The starting design is a 73-residue minibinder that lays two helices against a largely acidic, helical surface of a MerR family transcriptional regulator. All structures and binding changes described here are computational predictions, unconfirmed by measurement.

Target sequence: MTIAEVSKKMELSTDTLRYYERIGIIPEVERSESGIRNYTDHDLVWIEFDKYMRSAGMGIESLIEYIKLYNKGDATLEARKQLLIDQRETIVNRINELKETLEKLDFKIQNYDTKMRECEKRLSKK

Starting design: ENFKERSIKRVRREIRSTARKIRALKANIARLEAKKRRSDDEDANLSVYKVLLRRNQRNMAHHRRHLIELLLE

Modelled complex:
Amino acid sequence: MTIAEVSKKMELSTDTLRYYERIGIIPEVERSESGIRNYTDHDLVWIEFDKYMRSAGMGIESLIEYIKLYNKGDATLEARKQLLIDQRETIVNRINELKETLEKLDFKIQNYDTKMRECEKRLSKK
Amino acid sequence: ENFKERSIKRVRREIRSTARKIRALKANIARLEAKKRRSDDEDANLSVYKVLLRRNQRNMAHHRRHLIELLLE
Repeated sequence: MTIAEVSKKMELSTDTLRYYERIGIIPEVERSESGIRNYTDHDLVWIEFDKYMRSAGMGIESLIEYIKLYNKGDATLEARKQLLIDQRETIVNRINELKETLEKLDFKIQNYDTKMRECEKRLSKK
Repeated sequence: ENFKERSIKRVRREIRSTARKIRALKANIARLEAKKRRSDDEDANLSVYKVLLRRNQRNMAHHRRHLIELLLE
């Protein structure tokens, strides 16, 4: 699969795909006889994983470390798990922030008619 | 309402939690670096602690900026 085909399928720019290979969060991609990148199914699995973890908010440095440790085998299982636990805590904190934002918005919605009538009175006090 | 007070309280809790994580990470790094020999597991843990330390230091800076913004509203 060419880089253009992967870019369209994964909705990642070709620059992003080259960057991911360069920094080591996907394996080095084999080249065809003509020197063009030829992505395998194995490469696509890693790209999907990277896309998922990035959308979940995992930082690039943490993702590089996770992939590096994964390639070292089972001795690193607990260390890799610690990276995922840290990311989970980040997500929990973001959820709590969004809940507070939603409460604030709900309050504004509940009082919308009252606030709009107050605003109209002040604008018309001539 | 007290929405601003709730946000400040939450951000202060995040700062305290992040500070505890940074202290624990620094202590674990120092302990492992002091060893003459480390197992593969210990080398992996040391590497992760350093990555997490950098991430939590960046998080602390972000939380501190956020707190300042809330206090200035």

On binder helix 1, F3 rests against target E103, K104 and F107, while R6, R10 and K21 form salt bridges with target E103, E100 and E89, respectively. Helix 2 presents A44, V48, V51 and L52 to the target, and its arginines pair with target E61 and D86. Each candidate carries substitutions in the template, the best binder so far, which is initially the starting design.

D41M/S47R leaves the design an equally good binder in the prediction. Position 41 only grazes target A75, before and after. R47 replaces a hydrogen bond to target E65 with a salt bridge, but nearby target K68 and K72 may offset that attraction.

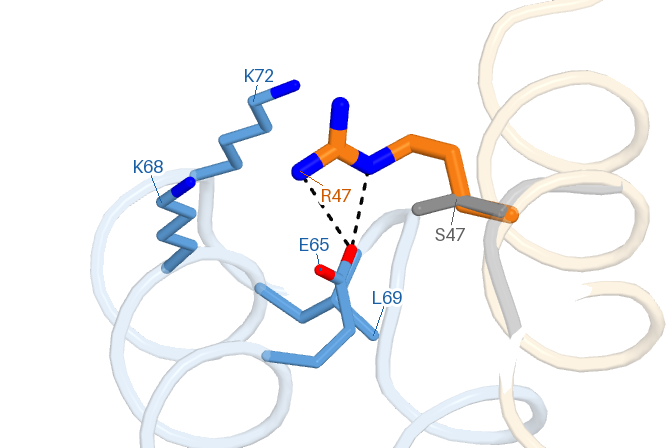
S47R near target E65, K68 and K72, with the old side chain in gray, the new one in orange and target residues in blue. Dashes in these pictures mark polar contacts in a single prediction; some don't hold up in repeat predictions, and the text doesn't count them.

Consider V48F. Relative to the template, predicted affinity is lowered. The valine sits against target A79 and L83, a nonpolar patch that may lack room for an aromatic ring. The candidate cannot be placed reliably on the target.

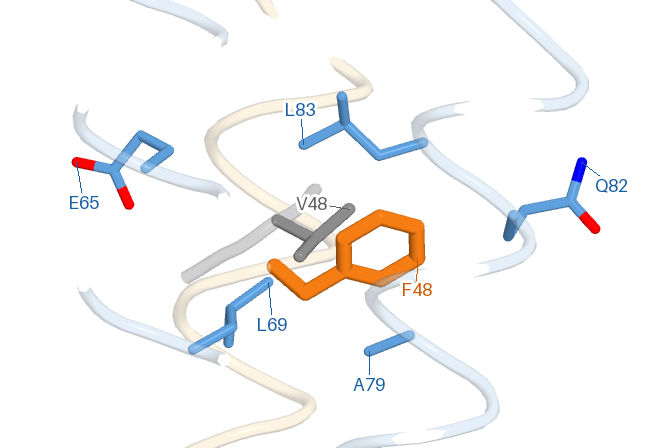
V48F with target L69, A79 and L83.

Judged against the template, L52K/R54M confers diminished binding in the model, with no dependable pose. It puts a charge where leucine lay against target D86 and removes the arginine that paired with target E61. Either change could be responsible.

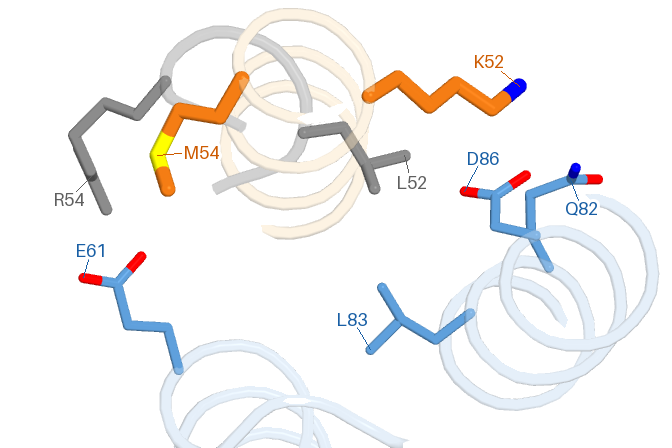
L52K/R54M with target E61, L83 and D86.

Adding V48G to the binder should make binding weaker. The bound arrangement is uncertain, but glycine has no side chain to cover target A79 and L83. Together with V48F, this suggests that the site needs a nonpolar group of moderate size.

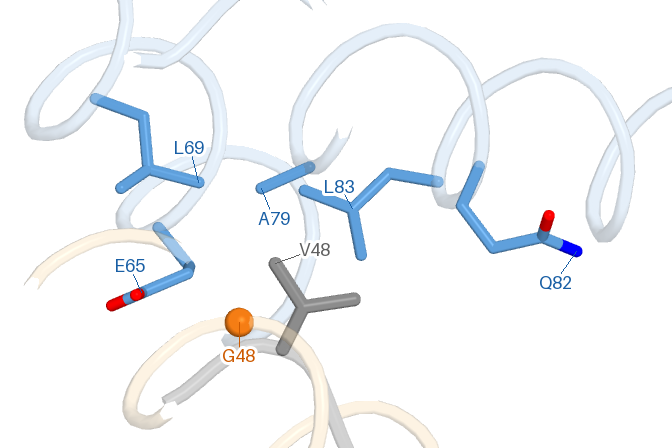
V48G beside target L69, A79 and L83.

The binder is altered by R10N, and its predicted grip is loosened. The arginine lies along target E97 and E100, forming a salt bridge with the latter. Short, neutral asparagine probably cannot do the same, though its contacts are unresolved.

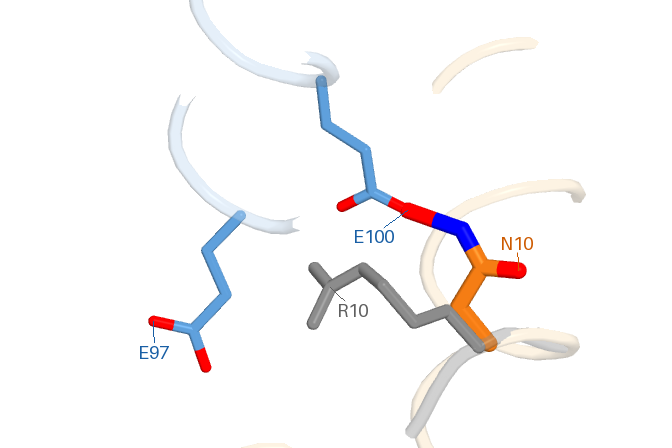
R10N with target E97 and E100.

For S47H, computed affinity declines from that of the template. Serine donates a hydrogen bond to target E65, and no clear pose emerges with histidine. Since flexible arginine is tolerated here alongside D41M, the rigid ring is a likelier problem than size alone.

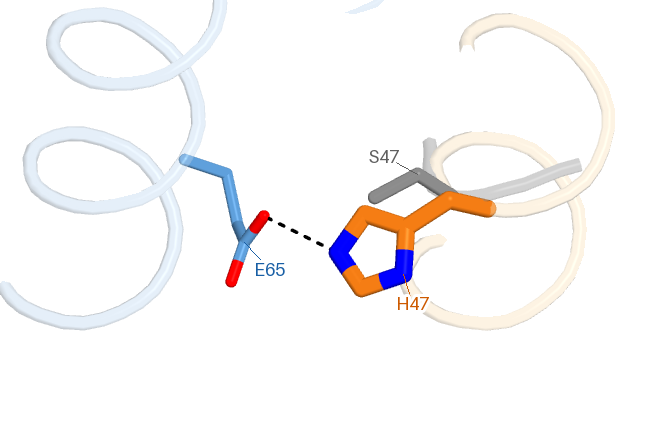
S47H beside target E65.

A44G leaves the design a weaker predicted binder. It removes the methyl group that touches target T76, and glycine also tends to destabilize helices. Either effect is plausible, as the candidate's placement is uncertain.

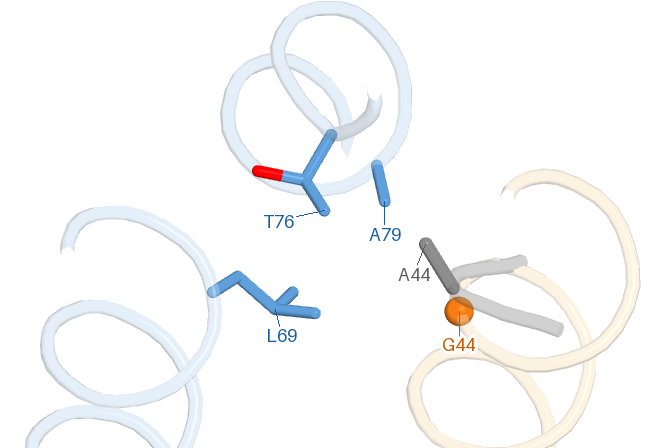
A44G with target L69, T76 and A79.

Consider R10P. Modelled affinity is lowered relative to the template, and no reliable complex results. Like asparagine, proline cannot form the salt bridge to target E100, and it may also distort helix 1.

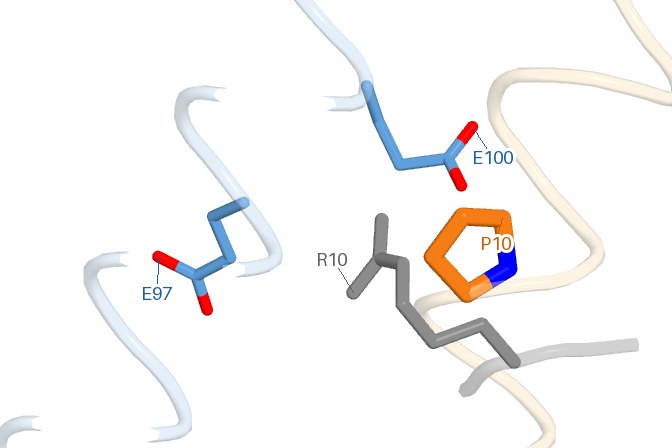
R10P near target E97 and E100.

Judged against the template, D41F confers no appreciable change in predicted binding. The ring only skims target A75 and E78, much as aspartate skims A75, so position 41 appears peripheral. Binder E1 loses its contact with target F107 at no evident cost.

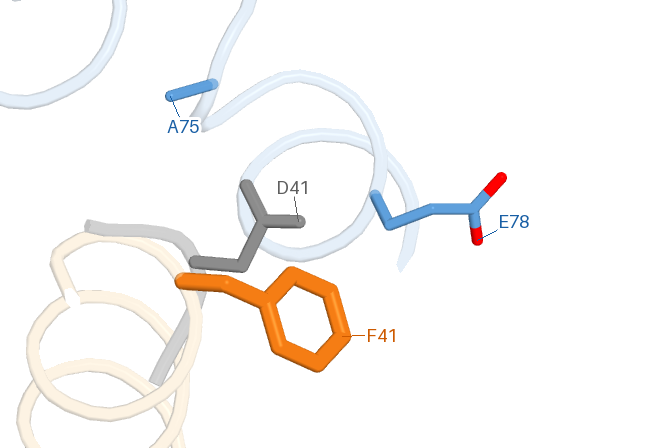
D41F with target A75 and E78.

Adding A44L is expected to make binding weaker. Alanine fits against target T76, whereas the leucine candidate has no well-defined pose. With glycine also unfavorable, the position seems to need a side chain but to have room for only a small one.

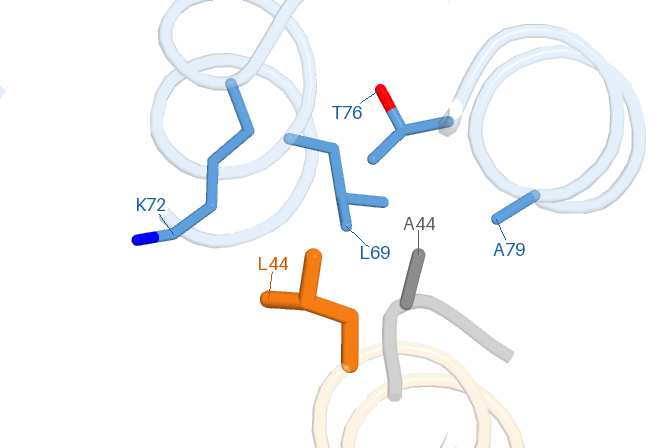
A44L among target L69, K72, T76 and A79.

With V51N, the binder's modelled grip is loosened. Valine lies against target E61 and E65, probably along the nonpolar stems of their side chains. Polar asparagine may suit that surface less well, although its own contacts cannot be assigned.

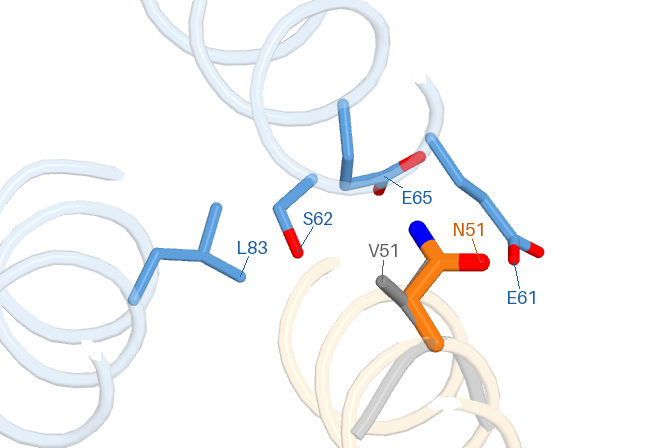
V51N laid onto the earlier design's pose, with target E61, S62, E65 and L83.

For F3W, predicted affinity shows a large improvement over the template. Tryptophan keeps the contacts with target E103, K104 and F107 and also reaches E100. Elsewhere, binder S7 and R10 gain contacts with target E100 and N96, respectively, and binder H62 gains a hydrogen bond to target E97. The broader ring plausibly covers more surface and seats this end of both helices better. This candidate becomes the template.

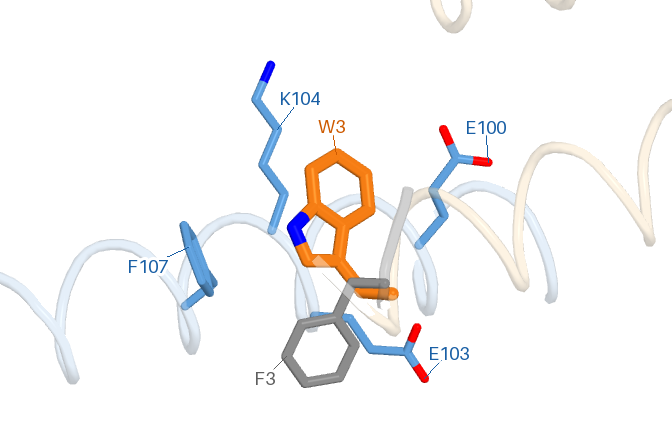
F3W, with the old binder laid onto the new pose, beside target E100, E103, K104 and F107.

S7Y/H63Q leaves the design a far weaker binder in the prediction, without a trustworthy pose. Binder S7 sits directly against target E100, while binder H63 only brushes target N93. Crowding by tyrosine is a possible cause, but neither substitution is tested alone.

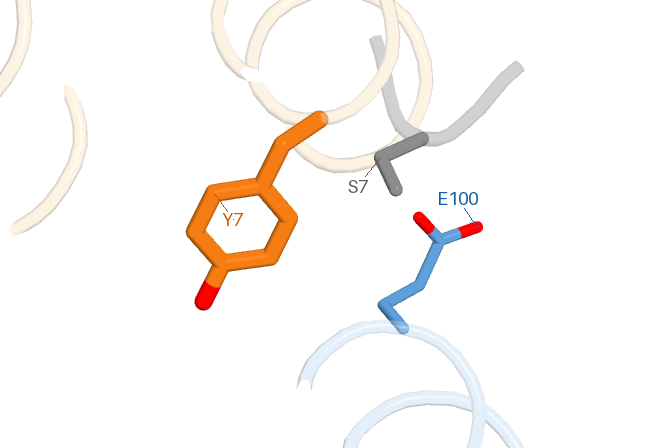
S7Y beside target E100.

Consider N59R. Relative to the template, computed affinity is raised. Asparagine makes no persistent contact, whereas arginine forms salt bridges with target D86 and E89 and a hydrogen bond to target T90. Binder R55 gains a hydrogen bond to target S62, although binder E14 now approaches the like charge of target E89. The gain may reflect the new contacts, or simply a longer residue better suited to a helix. N59R is carried forward.

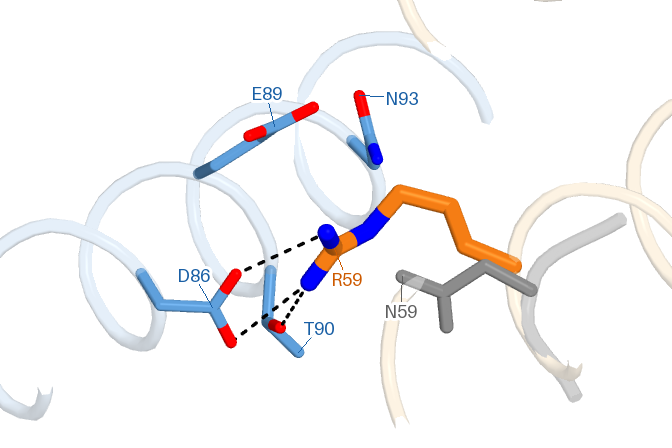
N59R with target D86, E89, T90 and N93.

Judged against the template, S7K confers greatly diminished predicted binding. Lysine might seem a natural partner for target E100, but serine already fits closely there and forms a hydrogen bond. The candidate's pose is unresolved, though this result and S7Y/H63Q are both consistent with a lack of space.

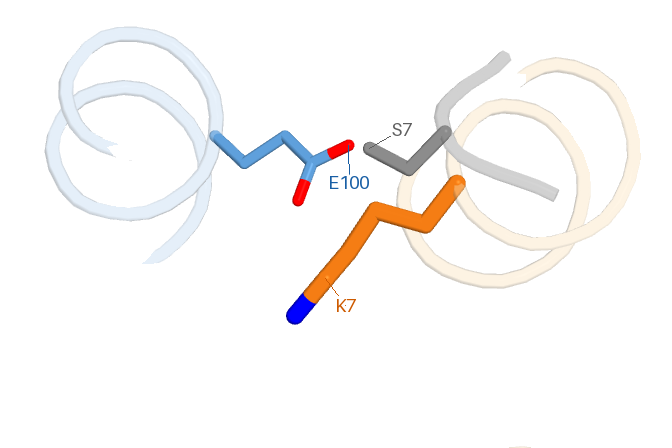
S7K near target E100.

Adding R59M should make modelled binding about the same. Methionine only grazes target N93, giving up the salt bridges to target D86 and E89, and binder R55 loses hydrogen bonds to target S62 and Q87. Charge is therefore unlikely to explain the N59R gain alone. Length or helix preference, which arginine and methionine share, fits both results. The template keeps R59.

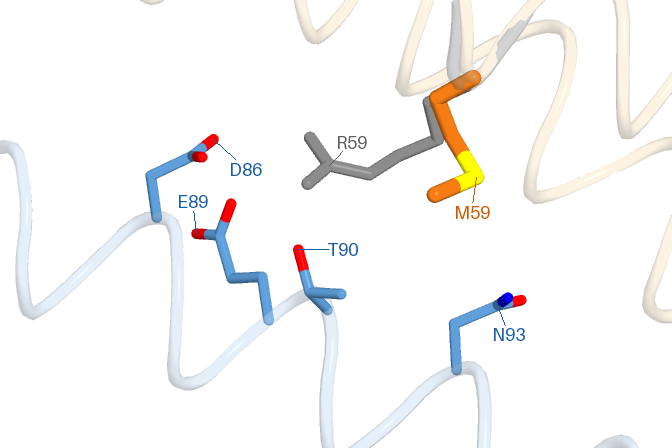
R59M with target D86, E89, T90 and N93.

The binder is altered by D41S/R55N, and its predicted grip is tightened. Position 41 stays marginal to target A75. N55 gives up the arginine's salt bridge with target D86 and hydrogen bonds to target Q87 and T90, but hydrogen-bonds to target S62 and D86. Binder R54 now rests against target E61, and binder R59 bonds to the backbone of target D86. A shorter residue at 55 may let its neighbors settle closer, but the substitutions are not separated. Both enter the template.

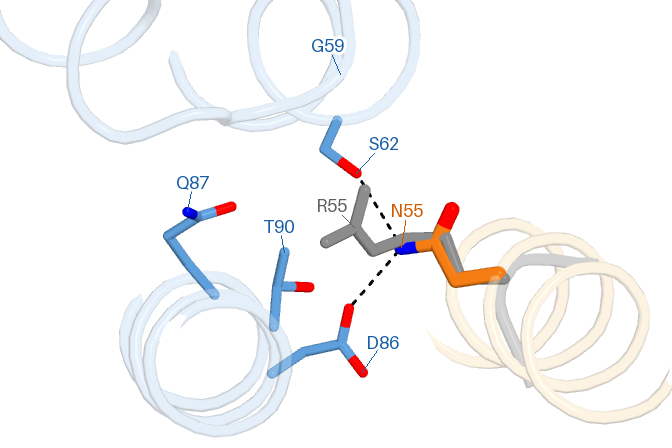
R55N among target S62, D86, Q87 and T90.

For K21Y, computed affinity shows no real departure from the template. Tyrosine trades a salt bridge with target E89 for a glancing contact with target Q82, and binder R59 also loses its salt bridge to that glutamate. A new hydrogen bond from binder N56 to target D86 may compensate. The template keeps K21.

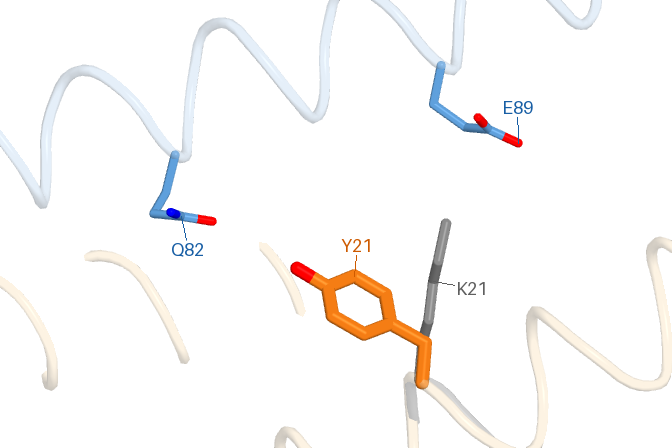
K21Y with target Q82 and E89.

S47P/H62R leaves the design a weaker predicted binder. Proline touches target E65 without serine's hydrogen bond, while R62 exchanges a hydrogen bond to target E97 for a salt bridge. Binder A44 and V51 lose contact with target T76 and L83, respectively. This would fit a proline disturbing helix 2, although a cost from H62R cannot be excluded.

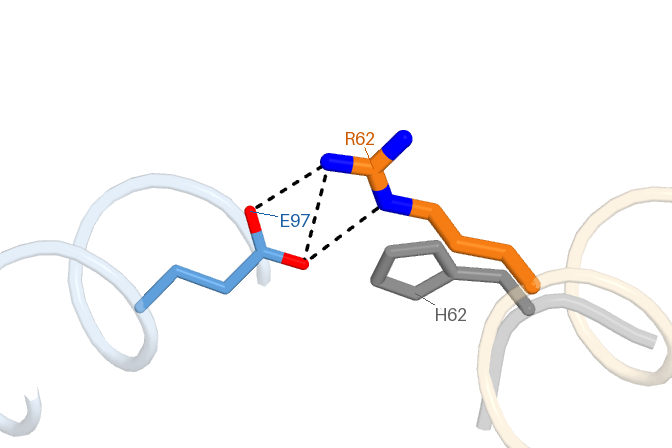
H62R beside target E97.

The best design overall carries F3W/D41S/R55N/N59R and is predicted to bind far better than the starting design, with a confidently modelled interface.

Final design: ENWKERSIKRVRREIRSTARKIRALKANIARLEAKKRRSDSEDANLSVYKVLLRNNQRRMAHHRRHLIELLLE

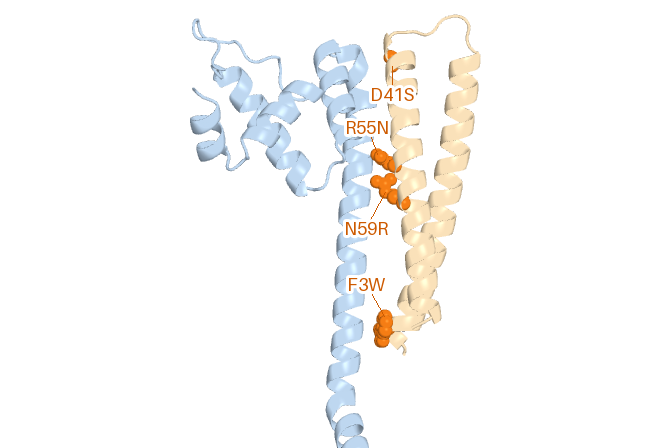
The whole final complex, with the target in pale blue, the binder in pale orange and side chains that differ from the start as orange spheres.

On binder helix 1, the predictions favor tryptophan at 3, spanning target E100, E103, K104 and F107, with a small serine at 7 and an arginine at 10 both facing target E100. On helix 2, they favor compact nonpolar side chains: alanine at 44 against target T76, and valines at 48 and 51 around target L83. Arginine or methionine serves at 59, and asparagine at 55 is favored in combination with serine at 41, an otherwise tolerant position. Binder L52 and R54 are best retained, though they are tested only together.

The predictions disfavor bulk at binder positions 7, 44 and 48, glycine at 44 or 48, asparagine at 10 or 51, histidine at 47, and probably proline within either helix. Although the target surface is acidic, adding positive charge does not reliably help, and the salt bridges from binder 21 and 59 each appear dispensable. Predicted binding depends more consistently on side chains that fit the available space.